The target is an HPt domain-containing protein from Flammeovirga, or possibly one domain of it: MEKTRIDLTYLETFAGGDKNFIKEMMERFLSDAPIQLTEIKQGIESKDWKVAYKSLHSFKSSVNFIAIQKIKDHVLSMEKMAKAEKDLDQLPQEYDKLENEIQLLINELKINLI

The starting design is a minibinder of 70 residues: SEARQRKARRLLAEATALAREAGRRSMARGITAHFGPAVANEDDYSDQDERVLVGLIERLRRTIRRLRAQ

A model of the two together, with the target as the first chain:
Amino acid sequence: MEKTRIDLTYLETFAGGDKNFIKEMMERFLSDAPIQLTEIKQGIESKDWKVAYKSLHSFKSSVNFIAIQKIKDHVLSMEKMAKAEKDLDQLPQEYDKLENEIQLLINELKINLI
Amino acid sequence: SEARQRKARRLLAEATALAREAGRRSMARGITAHFGPAVANEDDYSDQDERVLVGLIERLRRTIRRLRAQ
Repeated sequence: MEKTRIDLTYLETFAGGDKNFIKEMMERFLSDAPIQLTEIKQGIESKDWKVAYKSLHSFKSSVNFIAIQKIKDHVLSMEKMAKAEKDLDQLPQEYDKLENEIQLLINELKINLI
Repeated sequence: SEARQRKARRLLAEATALAREAGRRSMARGITAHFGPAVANEDDYSDQDERVLVGLIERLRRTIRRLRAQ
């Protein structure tokens, strides 16, 4: 049985039962995530570790509201690597894995908005 | 920066106060628990955190206006 990549429990706590707020946050993620991923990729490719760190840090905030813990942990791991400038040679491969995970998450979110 | 951190503290306080005024104690506790540590440590407070706080404030203000109009 395939597991969902969405976990809205955290967002529901903030929404206090406001379904429209939950919908707005999901739509915001769909709009922002591709742009944020591009910024992360550009930081890694240009070896601008400050840009990579800042974009990963902002993306962590985005996934914390809607993604399962596995995805949150992946973003956190990459953020720590960029901040500490440690294991930097692994970041391009970790980005490719993250991009795939987020694309699947995006597809699931689109289904939930119908 | 100092200006950004002052703004973050004001946004957190306003969002928390508005949630309480709207009668949403669970949301107020959630806002404090989630944003409090990030606001206290500038390095943890992201642009996305700020966008969420601003959105909460605007939405809570709308809720309060609707409650007062009843």

The site is mostly helical. On the target, Y10, F14, F21, M25 and F65 offer aromatic and hydrophobic surface, H57, S58, S61, S62 and N64 form a polar stretch, and E24, R28, D32 and the loop residue D18 supply charge. The binder meets them with its second and third helices and the loop between. All structures and outcomes here come from computation, and none has been measured in an experiment. Each variant is compared with the parent sequence, meaning the best design so far, and a substitution is carried forward only if it improves predicted binding.

What happens with I31E, which replaces an isoleucine in the binder's second helix that rests against target F14? Predicted binding is sharply reduced, and the model finds no reliable placement for the binder. A carboxylate is probably a poor neighbor for the phenyl ring, since it must shed water without gaining a polar partner.

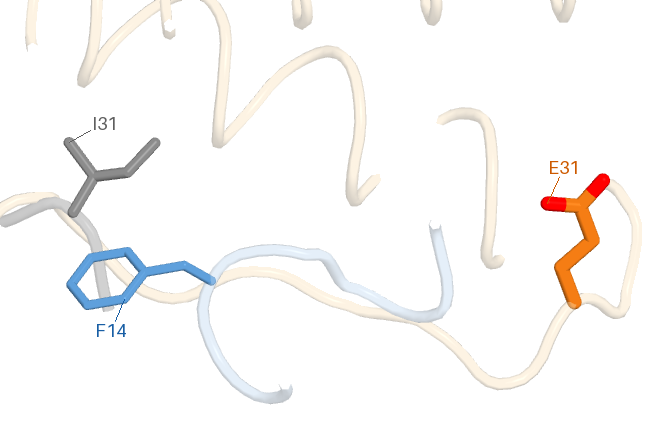
I31E laid onto the parent's pose near target F14, with the old side chain gray, the new one orange and target residues blue. Dashes in these pictures mark polar contacts in a single prediction; the text goes by what most predictions agree on, which may be fewer bonds.

Binder Q48, in the third helix, lies against target S61 and S62 and hydrogen bonds to the latter, so how does Q48M fare? This variant is expected to be a weaker binder, and its position on the target is uncertain. Methionine is of similar length but lacks the amide, which suggests that the hydrogen bond matters.

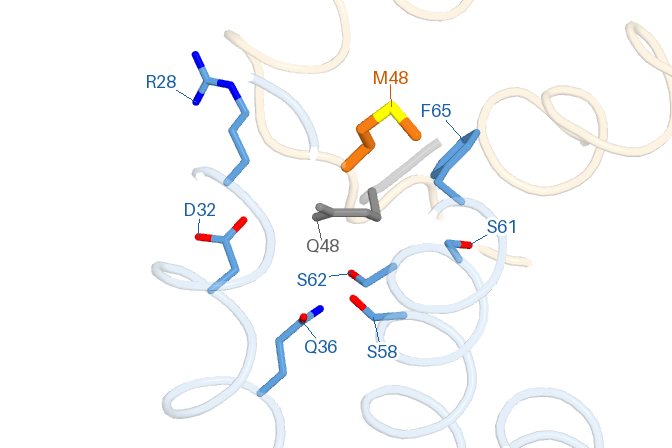
Q48M among target R28, D32, Q36, S58, S61, S62 and F65.

What about H34S, where the binder's second helix sets a histidine against target Y10, F14 and F65? Predicted binding is greatly reduced, with no dependable pose. Serine is likely too short to reach across these aromatic side chains as the histidine ring does.

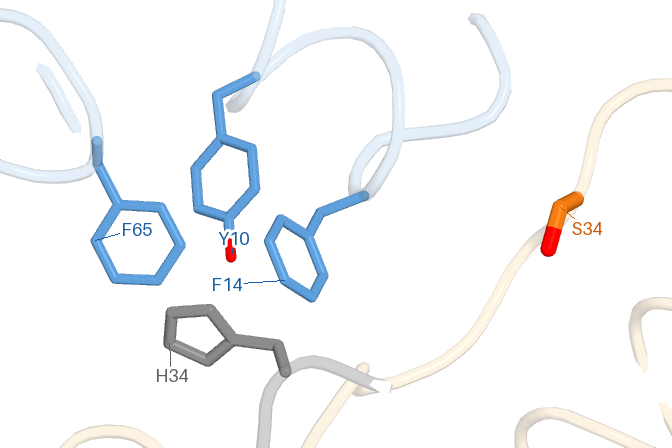
H34S overlaid on the parent's pose, with target Y10, F14 and F65.

The next binder residue, F35, only grazes target F14 and F65, so what does F35A do? It reduces predicted binding and leaves the docking uncertain. Such light contacts hardly explain the loss, although the ring may help support the binder's own structure.

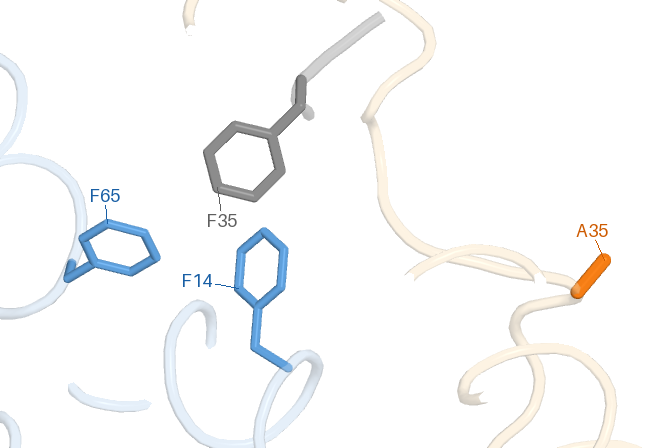
F35A placed on the parent's pose beside target F14 and F65.

How does the design respond to R24N, at a binder loop residue that just brushes target A15 and D18? Predicted binding is greatly improved, and N24 enters the parent sequence. The asparagine hydrogen bonds to the backbone of target A15. Binder S26 also gains a hydrogen bond to the backbone of target T13, while binder M27 and L56 pick up packing on target F21 and F14, respectively. The short amide plausibly lets this whole region seat more closely.

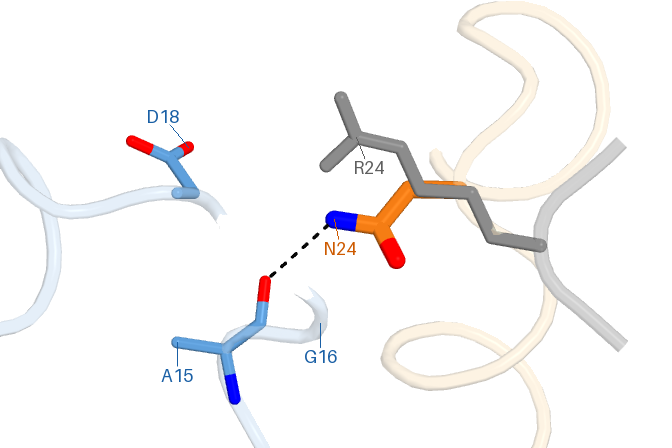
R24N with target A15, G16 and D18.

Binder D49, in the third helix, hydrogen bonds to target S61. What follows from D49T? A much weaker binder is expected, and no convincing complex emerges. Threonine can form hydrogen bonds too, but its shorter reach and lack of charge may make it a poorer partner for this serine.

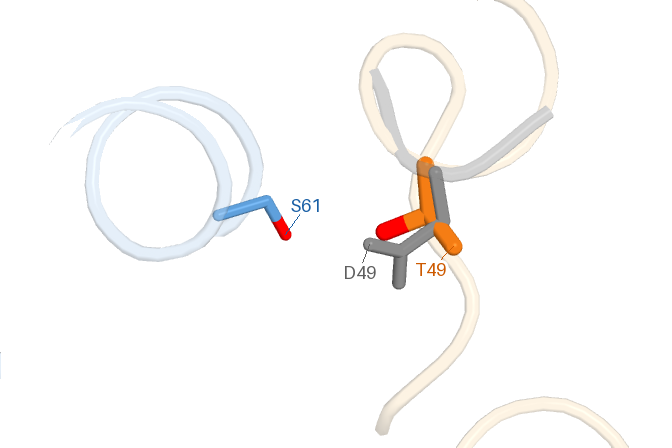
D49T superimposed on the parent's pose near target S61.

What of L56A, given that this leucine in the binder's third helix now touches target F14 and F21? The substitution strongly reduces predicted binding. Alanine retains contact with target F21, but both it and binder M27 lose target F14. Binder N24 gains a hydrogen bond to the backbone of target G16, apparently too little to make up for an underfilled hydrophobic patch.

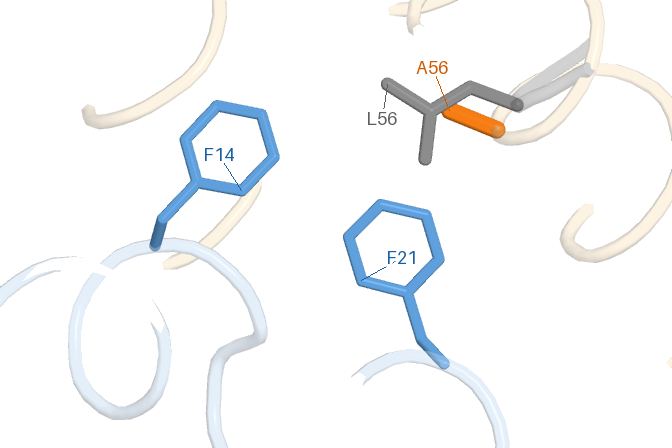
L56A beside target F14 and F21.

Farther along that helix, binder R59 forms salt bridges with target D18 and E24 and leans on target N20 and F21. Where does R59Y lead? Predicted binding is improved, so Y59 joins N24 in the parent sequence. The tyrosine lies against target D18, N20, F21 and E24, hydrogen bonding to D18 and the backbone of F21. Elsewhere, binder R62 gains a salt bridge with target E24, and binder S46 gains packing on target S58. The ring seems to supply a broad contact surface while a neighbor takes over the charge pairing.

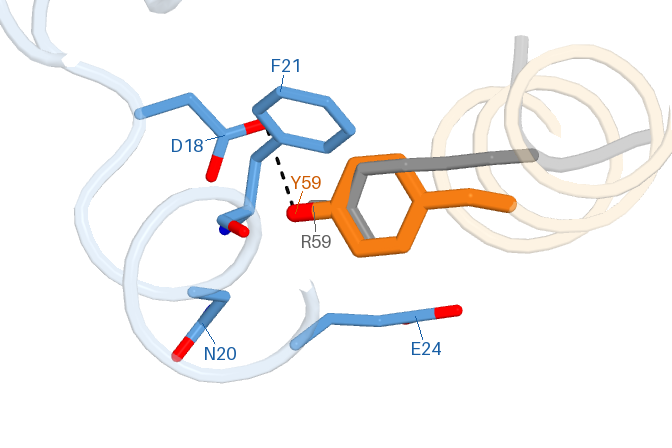
R59Y with target D18, N20, F21 and E24.

What is the effect of D44T, at a binder loop residue whose backbone hydrogen bonds to target H57? Predicted binding is essentially unchanged, and the parent sequence keeps D44. Threonine makes the same bond, as one might expect of a contact that uses the main chain.

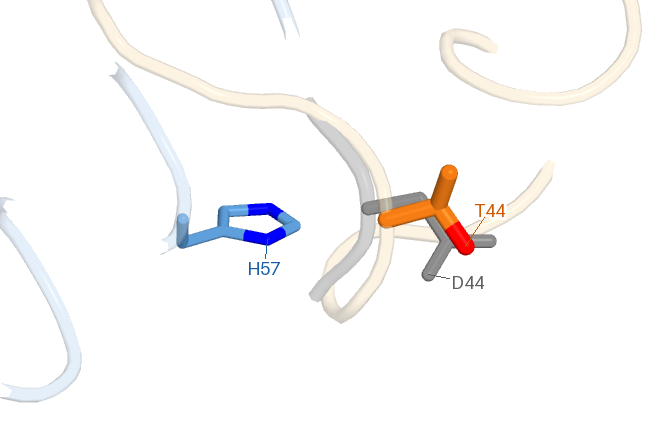
D44T next to target H57.

Binder D43 also reaches target H57 through a backbone hydrogen bond, so what does D43V bring? Again predicted binding is about the same, and the substitution is not retained. Valine makes only glancing contact with the histidine, suggesting that this particular bond can be spared in this setting.

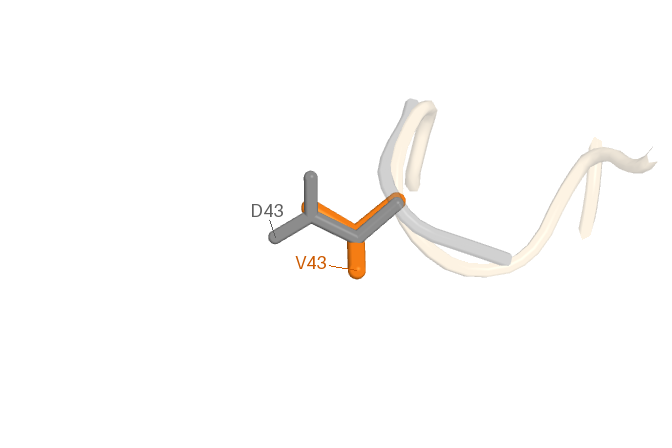
D43V, with no target residue near enough to draw.

Returning to the binder leucine that sits against target F14 and F21, what happens with L56I? This variant is expected to be a stronger binder, and I56 is carried forward with N24 and Y59. Isoleucine touches the same rings, and the differences lie elsewhere. Binder M27 gains a hydrogen bond between its backbone and that of target F14, binder H34 meets target N64, and binder R51 adds packing against target D32, while binder H34 and F35 lose their packing on target F14. The altered branching may adjust how the helices sit while preserving the bulk that alanine lacks.

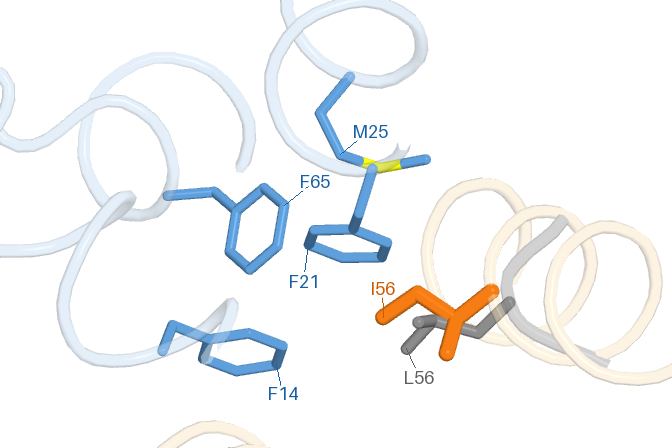
L56I among target F14, F21, M25 and F65.

Besides that backbone bond, M27 in the binder's second helix nestles against target F14, A15 and F21. How does M27V compare? Predicted binding is reduced, although valine keeps these contacts. Binder N24 exchanges its bond to target A15 for one to D18, and binder S26 gains bonds to the target backbone at F14 and G16, but binder H34 and R51 lose their packing on target N64 and D32. Perhaps the shorter side chain draws one end of the interface in at the other's expense.

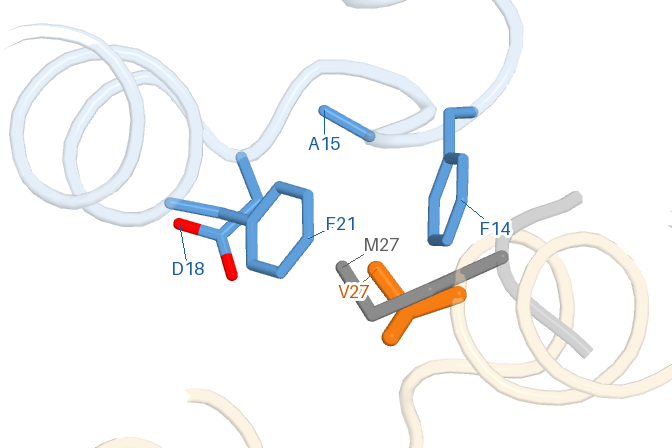
M27V with target F14, A15, D18 and F21.

What if the binder's loop aspartate at 43, with its backbone bond to target H57, instead undergoes D43A? Predicted binding falls steeply, and the binder cannot be placed with confidence. The contacts do not explain why alanine differs so much from valine. Loop shape may be involved, but the parent sequence has also gained I56 since that comparison.

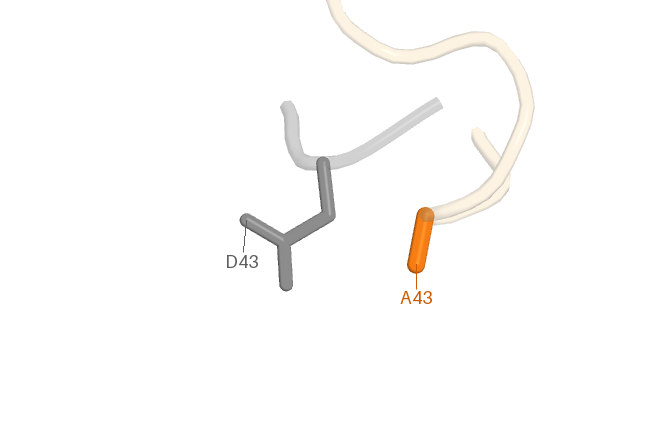
D43A, with no target residue within drawing range.

In the binder's third helix, R51 lies against target D32 and forms a salt bridge with it. What comes of R51W? The variant is expected to bind far more weakly, and it has no well-defined pose. Tryptophan removes the positive charge and adds a rigid ring that may fit poorly on this polar surface, and either could contribute.

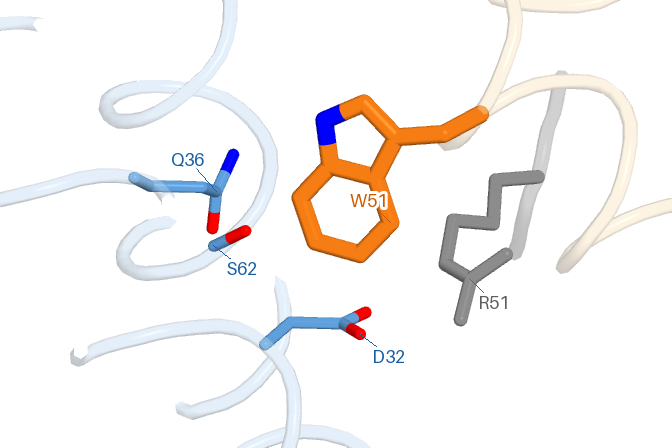
R51W laid over the parent's pose, with target D32, Q36 and S62.

Binder Q48 by now hydrogen bonds to target D32 and S62 and touches target S58, S61 and S62, so what does Q48R do? Predicted binding is heavily reduced. The arginine turns to target Q36 and forms a salt bridge with target E39, and the binder shifts. Binder I56 gains target F65, but binder D43 and D44 lose their bonds to target H57, and binder H34 leaves target N64. Taken with Q48M, this suggests a need for both the size and the polarity of glutamine.

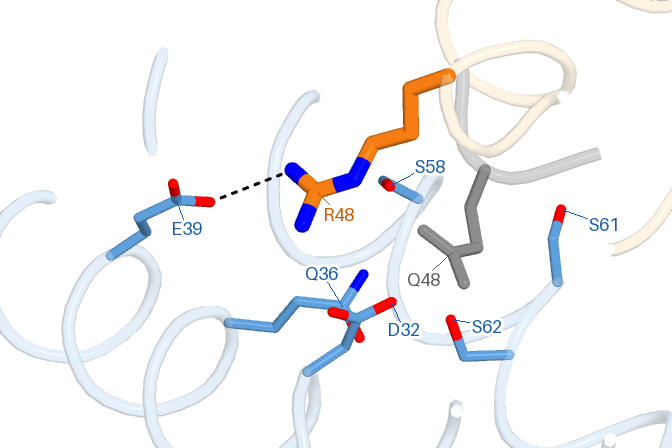
Q48R among target D32, Q36, E39, S58, S61 and S62.

And F35E, at the binder phenylalanine that only skims target F14 and F65? A far weaker binder is predicted. The glutamate finds no lasting partner on the target, and the binder moves. Binder N24 and S26 trade their bonds to target A15 and T13 for ones to D18 and G16, and binder M27 loses its backbone bond to target F14. Since alanine is also disfavored, the phenyl ring may hold the interface in shape indirectly.

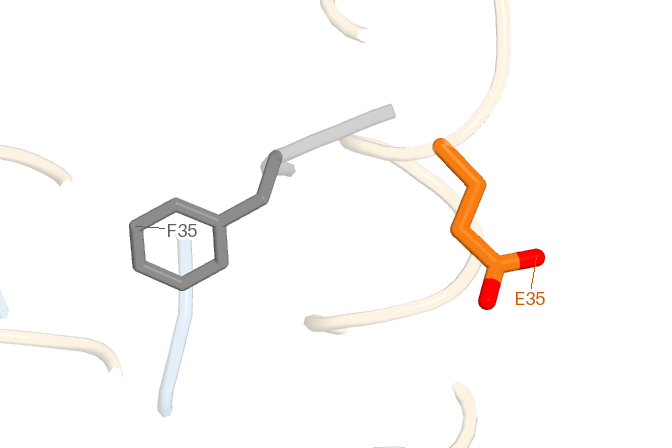
F35E with the old binder laid onto the new pose and no target residue close enough to draw.

Binder S46, in the loop, touches target S58 and hydrogen bonds to target S61. How does S46Y turn out? Predicted binding is much reduced, and the model settles on no trustworthy arrangement. Tyrosine probably cannot fit where serine does, and its hydroxyl would lie too far out to make the same bond.

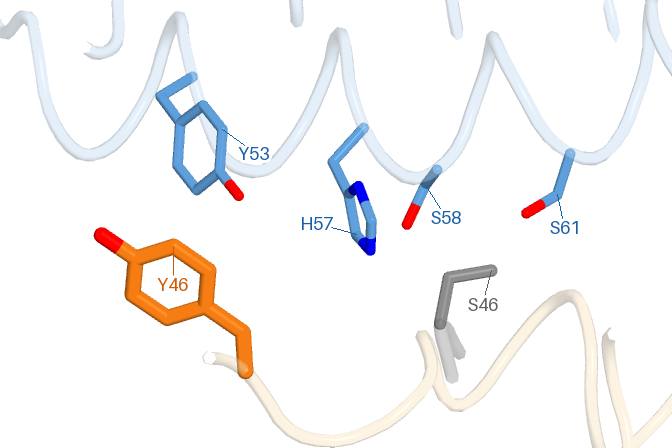
S46Y overlaid on the parent's pose, with target Y53, H57, S58 and S61.

What should we expect of V52L, where the binder's third helix meets target F65? Predicted binding is effectively unchanged, so V52 stays. Leucine keeps the contact, while binder R51 loses its packing and salt bridge with target D32 and binder E58 loses a salt bridge with target R28. Either the larger side chain compensates, or those charge pairs contribute little, which would point to bulk as the trouble with R51W.

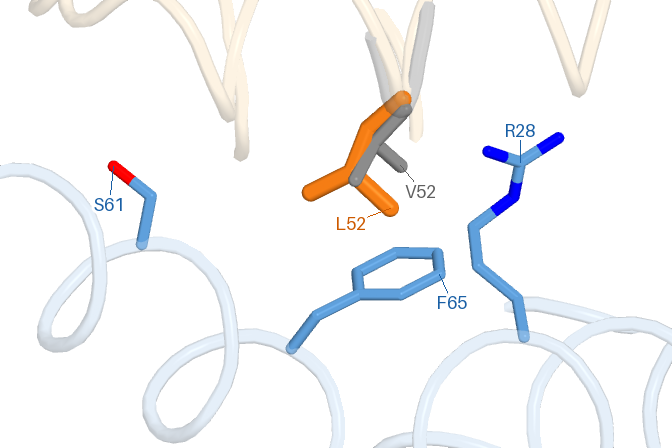
V52L beside target R28, S61 and F65.

What about G30K, at a glycine in the binder's second helix that scarcely reaches target F14? There is no appreciable change in predicted binding, and G30 remains. Lysine lies against target T13 and F14, and binder H34 regains target F14, but binder M27 loses its backbone bond to that residue. The gains and the loss may roughly cancel.

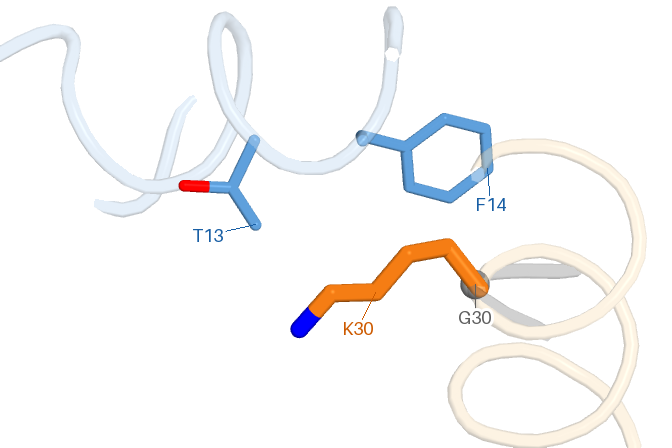
G30K with target T13 and F14.

The best design overall carries R24N, L56I and R59Y, has a confidently modelled interface, and is expected to be a much stronger binder than the starting design: SEARQRKARRLLAEATALAREAGNRSMARGITAHFGPAVANEDDYSDQDERVLVGIIEYLRRTIRRLRAQ

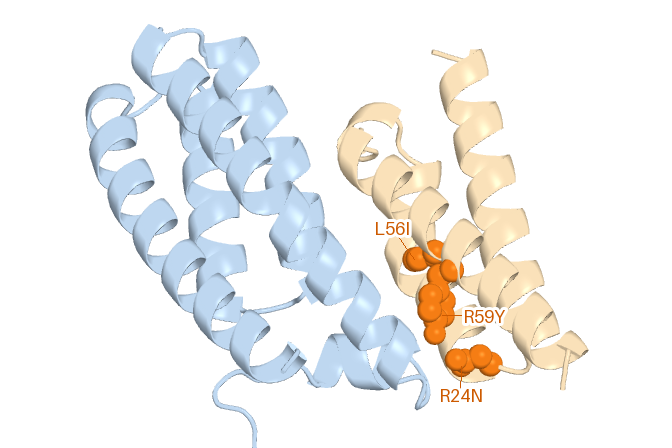
The whole final complex, with the target pale blue, the binder pale orange and the side chains that differ from the start as orange spheres.

What, then, does this target want from a binder? Around its aromatic residues Y10, F14, F21 and F65, the predictions favor substantial, well-fitted side chains: methionine at binder position 27, isoleucine at 31 and 56, histidine at 34, and valine or leucine at 52. They also favor keeping binder F35, despite its slight direct contact. Near the target's loop, they prefer asparagine at binder position 24, which bonds to the backbone, and tyrosine at 59, which combines packing with hydrogen bonding, over arginine at either place.

Against target S58, S61, S62 and D32, the predictions favor polar residues of the appropriate reach, namely binder S46, Q48, D49 and R51. Binder positions 30 and 44 tolerate lysine and threonine, respectively, while 43 calls for caution, accepting valine in one background and rejecting alanine in another. The changes to avoid, by these predictions, are negative charge at binder 31 or 35, smaller side chains at 27, 34, 35 or 56, large rings at 46 or 51, methionine or arginine at 48, and threonine at 49.